The binder, a nanobody, covered a patchwork of loops, helices and strands on an RTX toxin-activating lysine-acyltransferase from Pseudomonadota. That surface offered a pair of neighboring prolines, several leucines and valines, and exposed backbone available for hydrogen bonding.

Target sequence: MHFGNLEIIAPEQFDEPWNEATVFGSAVWLWMQSAVHRDAPLHTLSALLLPAIKQRQFMLASEQGTPVFYMAWMNLSAEAERRYLDNPPVCMPEADWNSGERLWISDWVAPFGHTRQLSKLVLGRLWAQRIGRHLGHRGNERGLSVKTWQGIGVLPAEARAWFATHPLLQVS

Starting nanobody: QLQLVESGGGLVQAGGSMRLSCAASRNIGYYIMGWHRQAPGKQRELVAKIKADYINYADSVKGRFTISRDNTKNTVYLQMNSLKVEDTAVYYCAAVSYFSEEPYWGQGTQVTVSS

In silico complex, binder last:
């Protein structure tokens, strides 16, 4: 699939041929370009990349044959969400990655500045009707926090109602 | 090498309060920070942990203890109120990166609650 100058691999959305090892290699290459990811131990890649790739819960964007963006997500049950929030992501059992209806962006790797462009594609088109969470960044020294997002087709009242019926099981 | 140094332990009477601090040698924003404790003759147990703004407490300390962190100072705190003799233990700071299964541990600080 093409979106402007980007070639998109997104098996959940498009039924086009793709190669698991190629996507894995591209995601690793993008991790190496990311200050947050580049120091991850090699042995953790199978726990952090393969569940999403094998379950088709990823998007890869390339520009002129070069990977520029990778994202992955999880569909969590309430119980799996608690495990995710209580533990490092590397500890997530493979079965948790697609265990329920609570959508979490688990990885967003845009080392060359494509976040605005890909956010338009994701929240404006592919997930226009979706609602979810992610661990967001306030700056390198501030740490992460739980953030919410919604597709452009979701009314603010609909989003509030969904989150009210799907609260985090533990409060800070 | 992430290094963790606990401070603030000591002797306190039952019903009293104490605040522990854990200073980290580098940015803790991408770590799950926590406190564990080990009483004499017992196994080390989780007391509290914090991931982003999400917090989890052991049942035995809920409502009495509060974990917090200041990422600008690379420090995590444990405020302990309404202390009981059974809270007597060595308290250890722990840090786990998002990419690691194994924690970094501090040396520990003794907390002794007298009746």
């Amino acid at each position: 699939m093409h979106f402007g100058n980007l070639e998109i691999i997104a098996p959940e959305q498009f039924d086009e041929p793709w190669n698991e090892a190629t996507v894995f290699g591209s995601a690793v290459w993008l991790w190496m370009q990311s200050a947050v990811h580049r120091d991850a131990p090699l042995h953790t890649l199978s726990a952090l990349l393969l569940p999403a790739i094998k379950q088709r819960q990823f998007m890869l964007a390339s520009e002129q044959g070069t990977p520029v963006f990778y994202m992955a997500w999880m569909n969590l049950s309430a119980e799996a969400e608690r495990r995710y929030l209580d533990n490092p992501p590397v500890c997530m059992p493979e079965a948790d990655w697609n265990s329920g209806e609570r959508l979490w962006i688990s990885d967003w790797v845009a080392p060359f500045g494509h976040t605005r462009q890909l956010s338009k594609l994701v929240l404006g088109r592919l997930w226009a009707q979706r609602i979810g969470r992610h661990l967001g960044h306030r700056g390198n020294e501030r740490g992460l926090s739980v953030k919410t997002w919604q597709g452009i087709g979701v009314l603010p009242a609909e989003a509030r109602a969904w989150f009210a019926t799907h609260p985090l099981l533990q409060v800070s | 090498q992430l290094q963790l140094v606990e401070s603030g332990g000591g002797l306190v009477q039952a019903g009293g309060s104490m605040r522990l601090s854990c200073a980290a040698s580098r940015n803790i924003g991408y770590y799950i920070m926590g406190w564990h404790r080990q009483a004499p003759g017992k196994q080390r147990e989780l007391v509290a942990k914090i991931k982003a703004d999400y917090i989890n407490y052991a049942d035995s300390v809920k409502g009495r203890f509060t974990i917090s962190r200041d990422n600008t100072k690379n420090t995590v705190y444990l405020q302990m109120n309404s202390l009981k003799v059974e809270d007597t233990a060595v308290y250890y700071c722990a840090a786990v990166s998002y990419f690691s299964e194994e924690p970094y541990w501090g040396q520990g600080t003794q907390v002794t609650v007298s009746s």

Residues are numbered sequentially along each chain, without an antibody numbering scheme. Every structure and every shift in binding was predicted by computation, and none was checked by experiment.

All three of the nanobody's binding loops touched the target, with contacts that included Tyr30 in CDR1, Lys51 to Tyr54 in CDR2, and Tyr98 and Phe99 in CDR3. Each step mutated the best design so far, called the reference, and was compared with it. The starting nanobody was the first reference.

## Step 1: D53L + Y98V

With D53L + Y98V, binding was expected to fall sharply. In CDR2, Asp53 had hydrogen-bonded to the backbone of target Val146, while Tyr98 in CDR3 had rested against target Pro89, Leu135 and Leu144. The variant could not be placed reliably on the target, and neither mutation could be blamed alone.

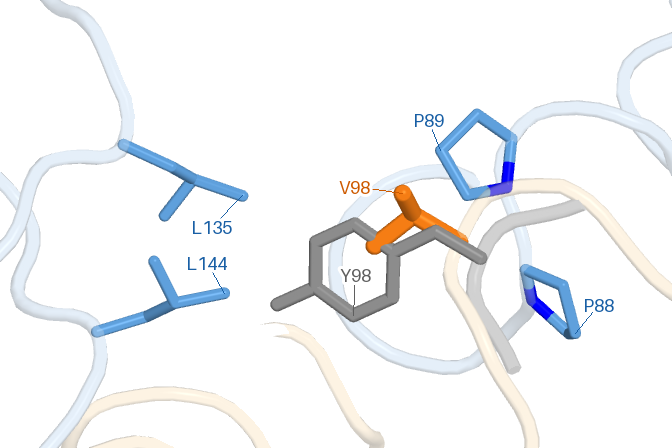
Y98V, with the old side chain in gray, the new one in orange, and target Pro89, Leu135 and Leu144 in blue. In every panel, a dashed line is a polar contact in that particular model; the text goes by what most predictions agree on, which may be fewer bonds.

## Step 2: F99S

The computed outcome of F99S was strongly negative for binding. Phe99 in CDR3 had nestled among target Trp31, His37, Ala40 and Leu48. No dependable complex emerged, but a small, polar serine would probably leave that largely hydrophobic patch unfilled.

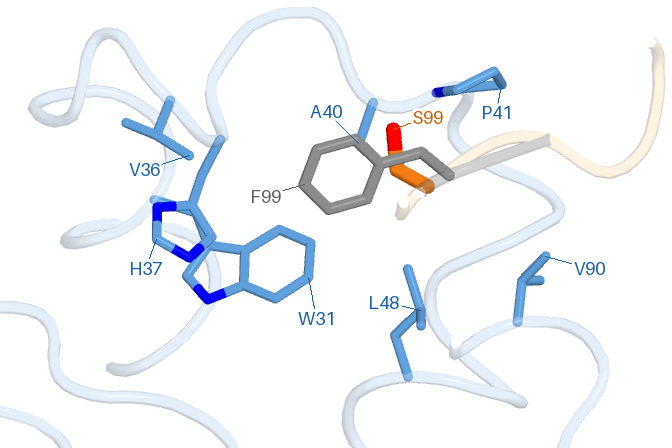
F99S among target Trp31, His37, Ala40 and Leu48.

## Step 3: F99Y

In the model, F99Y made the binder less sticky toward the target. The penalty was milder than for serine, though the binding geometry was again uncertain. Tyrosine kept the ring that had met target Trp31 and Leu48, so its added hydroxyl may have been too bulky or too polar for the site.

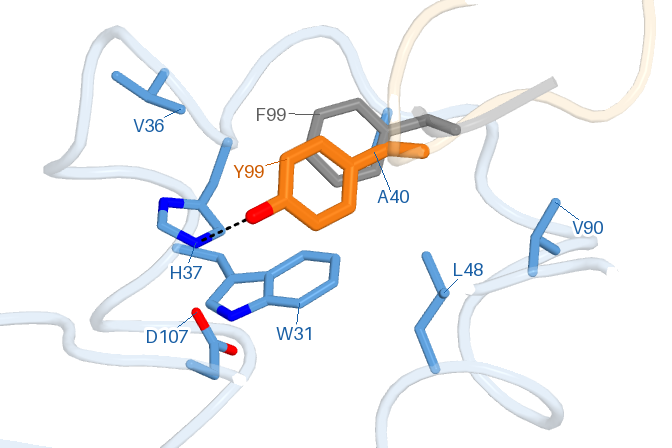
F99Y near target Trp31, His37, Leu48 and Asp107.

## Step 4: Y54L

Our model suggested that Y54L severely hindered recognition of the target. Tyr54 in CDR2 had lain against target Leu85 and Gln170. Without a trustworthy structure for the leucine variant, the contacts could not explain the size of the loss.

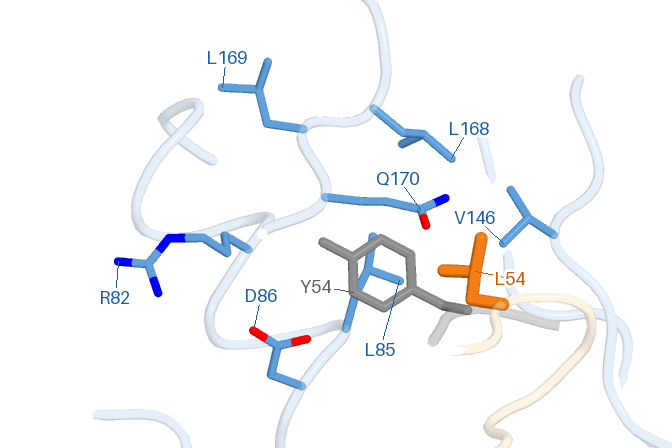
Y54L beside target Arg82, Leu85 and Gln170.

## Step 5: I32T + K49Y

I32T + K49Y greatly weakened predicted binding. Ile32 in CDR1 had touched target Asn87 and Pro88, and Lys49 in CDR2 had hydrogen-bonded to the backbone of target Asp86. Removing a positive charge beside that aspartate might have hurt, but the two mutations were not separated and the new interface was unresolved.

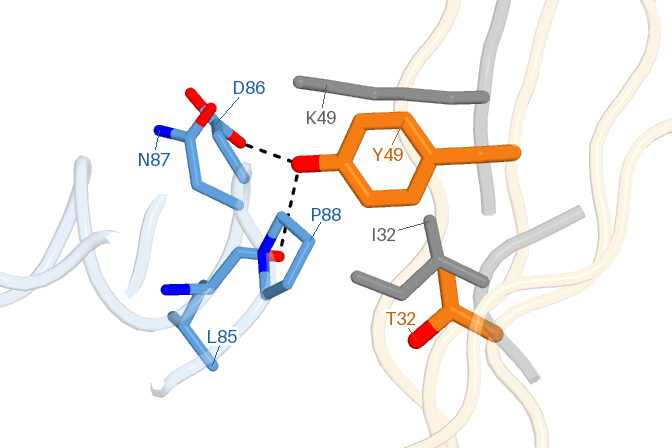
I32T + K49Y alongside target Asp86, Asn87 and Pro88.

## Step 6: Y30R

Applied to this binder, Y30R was predicted to be highly detrimental. Tyr30 in CDR1 had sat against target Val36, His137 and Leu144, forming a hydrogen bond with the histidine. The variant had no convincing placement, and a flexible, charged arginine was plausibly a poor substitute for a ring between nonpolar side chains.

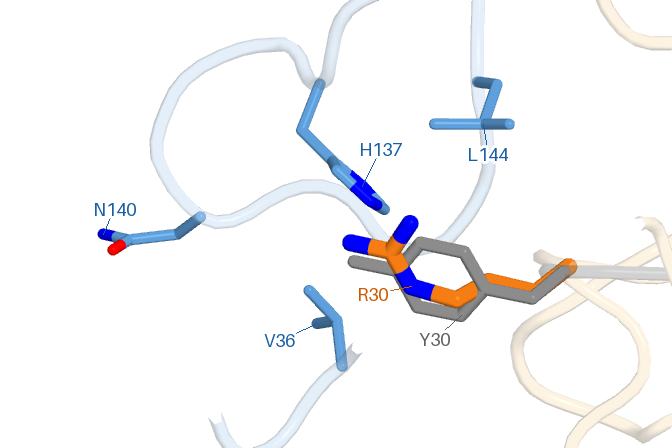
Y30R near target Val36, His137 and Leu144.

## Step 7: A52I

Once A52I was introduced, binding was expected to drop far below that of the reference. Ala52 in CDR2 had tucked its methyl group against target Leu144 and Ser145. A branched isoleucine may have crowded this close approach, although no reliable complex was available to show it.

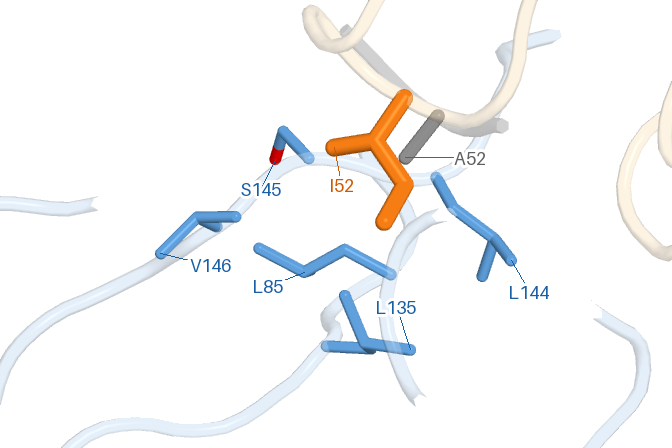
A52I next to target Leu135, Leu144 and Ser145.

## Step 8: Y98W

Computed against the reference, Y98W came out positive for binding. Tryptophan kept the tyrosine's contacts with target Pro89, Leu135 and Leu144, along with the backbone-to-backbone hydrogen bond to target Val90. Its larger ring system may have covered the same nonpolar surface more fully. In the binder's framework, Thr72 picked up target Glu141, while Asn71 stopped packing against target Arg142. This variant became the reference.

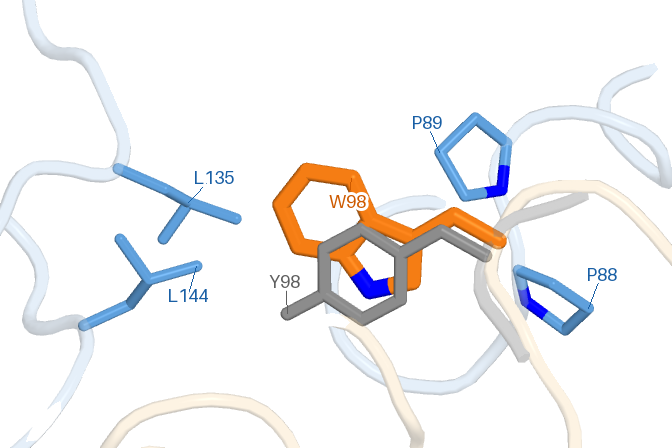
Y98W with target Pro88, Pro89, Leu135 and Leu144.

## Step 9: S100A

S100A left the modelled binder less sticky. Serine and alanine at this CDR3 position both merely grazed target Pro88 and Val90, so the contacts did not account for the decline. Ser100 stayed.

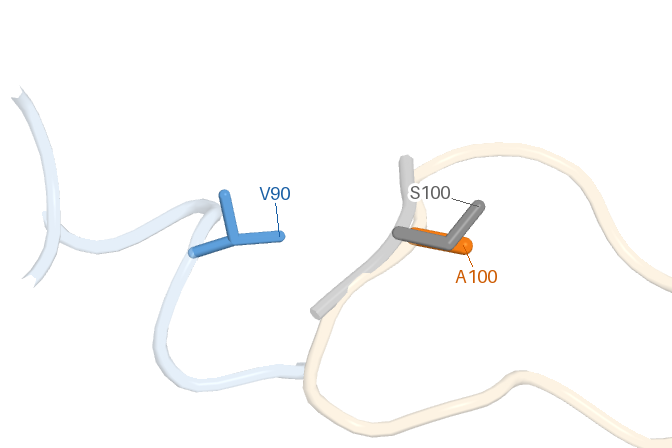
S100A beside target Val90.

## Step 10: D53G + E101Q

The model indicated that D53G + E101Q badly impaired recognition, and it left the binder's position in doubt. Glycine removed the CDR2 side chain that had met target Ser145 and the backbone of Val146, while glutamine neutralized a CDR3 residue beside target Cys91. As in step 1, losing Asp53 was a plausible cause, but a second mutation clouded the comparison.

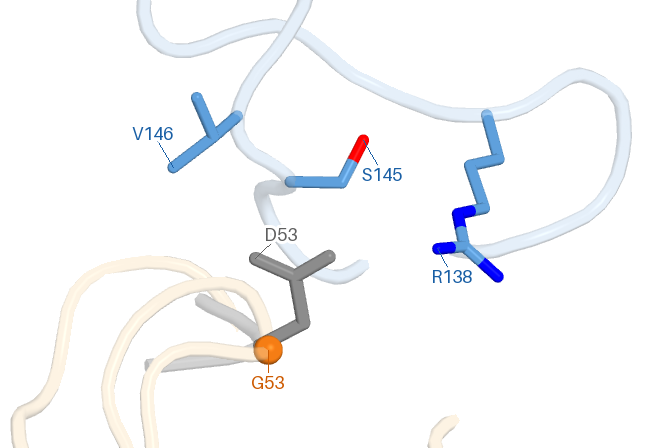
D53G near target Arg138, Ser145 and Val146.

## Step 11: E101G

E101G greatly strengthened predicted binding. Glu101 had leaned on target Cys91, whereas glycine only brushed target Pro88 and Val90, and the binder's Phe99 also lost touch with target Trp31. Those contacts did not explain the gain. Removing the side chain may have eased crowding, spared a charge from partial burial, or let CDR3 bend more comfortably. The reference now carried Y98W + E101G.

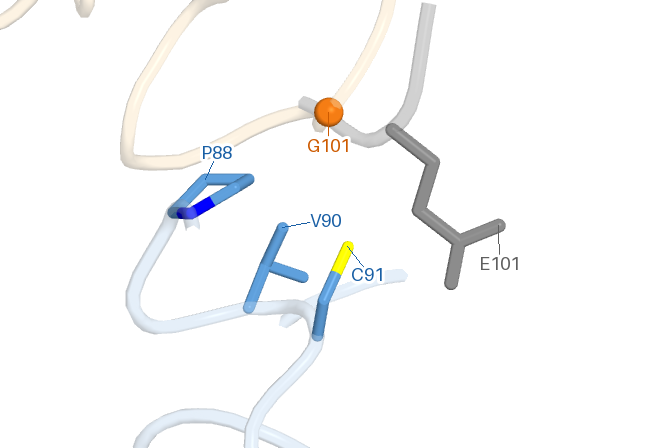
E101G with target Pro88, Val90 and Cys91.

## Step 12: Y30R

On this updated reference, Y30R was predicted to be very harmful to binding. Arginine reached target Val36 and Leu144, just as tyrosine had, while the binder's Lys49 stopped packing against target Asp86. Together with step 6, this suggested that touching the same residues was not enough, and that these nonpolar neighbors preferred the aromatic ring.

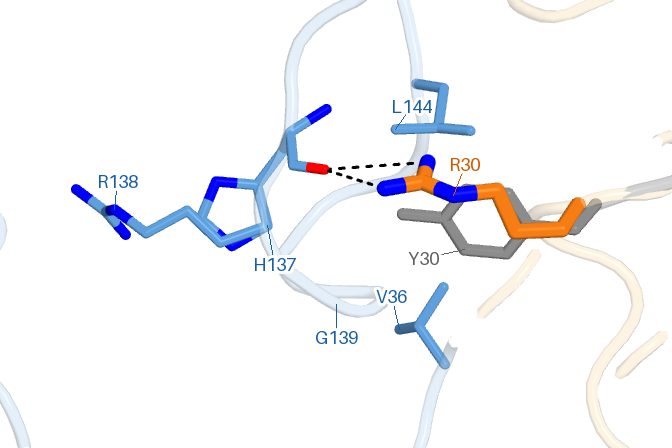
Y30R among target Val36, His137, Arg138 and Leu144.

## Step 13: Y54E

With Y54E in place, binding was expected to decrease steeply. In this reference, Tyr54 had contacted target Leu85 and the stretch from Leu169 to Val171, hydrogen-bonding to the Leu169 backbone. Glutamate gave up that stretch, kept Leu85, touched target Val146 and formed a salt bridge with target Arg82. Elsewhere, Lys49 and Phe99 lost packing against target Asp86 and Ala40, respectively. The salt bridge perhaps could not repay the cost of placing a charge among hydrophobic residues.

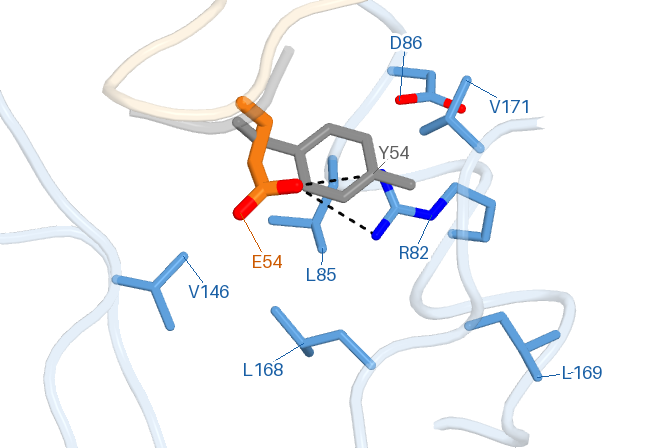
Y54E near target Arg82, Leu85, Val146 and Leu169.

## Step 14: G29V + I32V

The computed effect of G29V + I32V, both in CDR1, was favorable for binding. Gly29 had hardly reached target Leu144, whereas valine settled against both it and Gly143. At position 32, the shorter valine kept target Pro88 but let go of Asn87. The binder's Lys49 gained a hydrogen bond to that asparagine, and its Asn56 met target Asp86. Better coverage of Leu144 could have helped, though neither mutation was tested alone. Both joined the reference.

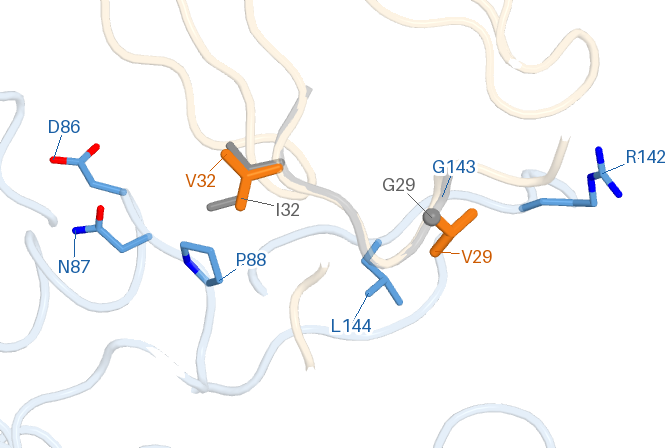
G29V + I32V with target Asn87, Pro88, Gly143 and Leu144.

## Step 15: Y54N

By prediction, Y54N made the binder about as sticky as before. Tyr54 now contacted only target Leu85, and asparagine did the same. Nearby, Lys51 shifted its packing from target Leu85 to Asn87, and Asp53 traded a backbone hydrogen bond with target Leu144 for a salt bridge with target Arg138. The ring seemed dispensable in this background, but the reference kept it.

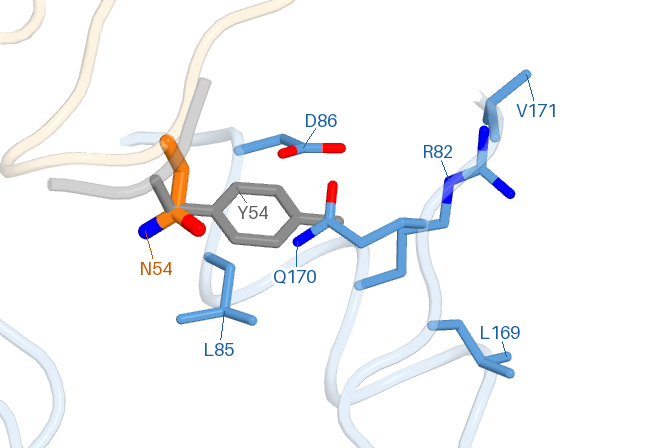
Y54N beside target Arg82, Leu85 and Gln170.

## Step 16: Y54I + W98F

Our model suggested that Y54I + W98F had little effect on recognition. Ile54 held on to target Leu85 and added Val146, while Phe98 lost target Leu135 but retained Pro89, Leu144 and the backbone bond to Val90. Lys51 shifted as in step 15, and the Lys49 and Asn56 contacts gained in step 14 disappeared. The mutations could each have been neutral or could have offset one another. Neither was carried forward.

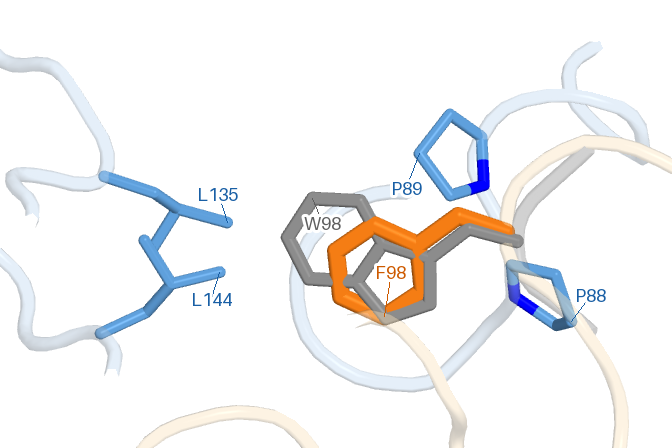
W98F with target Pro89, Leu135 and Leu144.

## Step 17: N27D + A52H

N27D + A52H weakened modelled binding. Position 27 in CDR1 made no lasting contact before or after. Histidine kept Ala52's contact with target Leu144 and added Leu135, but neighboring Asp53 lost its backbone bond to Leu144, and Lys51 again moved from target Leu85 to Asn87. Crowding at position 52 would fit step 7, although the new charge at 27 could also have contributed.

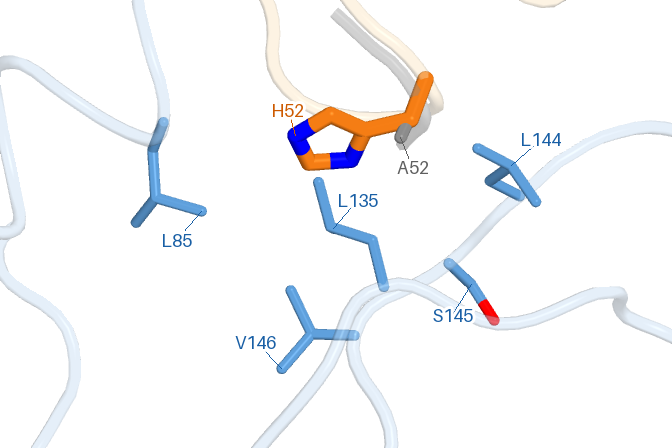
A52H near target Leu85, Leu135 and Leu144.

## What the target favored

The best design of the series carried G29V + I32V + Y98W + E101G. It was predicted to bind far better than the starting nanobody, and its interface was modelled with confidence.

Final sequence: QLQLVESGGGLVQAGGSMRLSCAASRNIVYYVMGWHRQAPGKQRELVAKIKADYINYADSVKGRFTISRDNTKNTVYLQMNSLKVEDTAVYYCAAVSWFSGEPYWGQGTQVTVSS

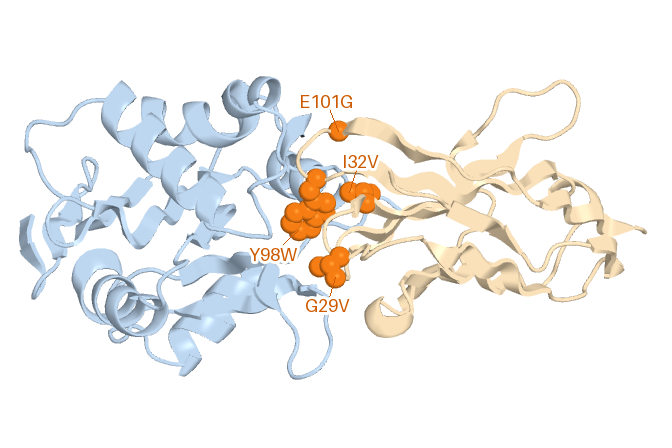
The whole final complex, with the target in pale blue, the binder in pale orange and side chains that differ from the start as orange spheres.

In CDR3, the predictions favored aromatic rings on nonpolar surface. Tryptophan at 98 outdid tyrosine against target Pro89, Leu135 and Leu144, and phenylalanine was tolerated alongside Y54I. Position 99 preferred phenylalanine to serine or tyrosine near target His37, Ala40 and Leu48. The loop did best with serine at 100 and glycine at 101, for reasons the contacts left open.

In CDR1, they favored tyrosine over arginine at 30, against target Val36 and Leu144, and valines at 29 and 32 as a pair.

In CDR2, the favored design kept a small alanine at 52, with Lys49, Lys51 and Asp53 hydrogen-bonding to the target's backbone, although the value of each of those polar residues was never isolated. Position 54 seemed to depend on context: leucine and glutamate were costly in earlier backgrounds, while asparagine, or isoleucine paired with W98F, was tolerated later. Overall, the predictions favored keeping that polar network and avoiding bulk at 52, a hydroxyl at 99, a positive charge at 30 and a negative charge at 54.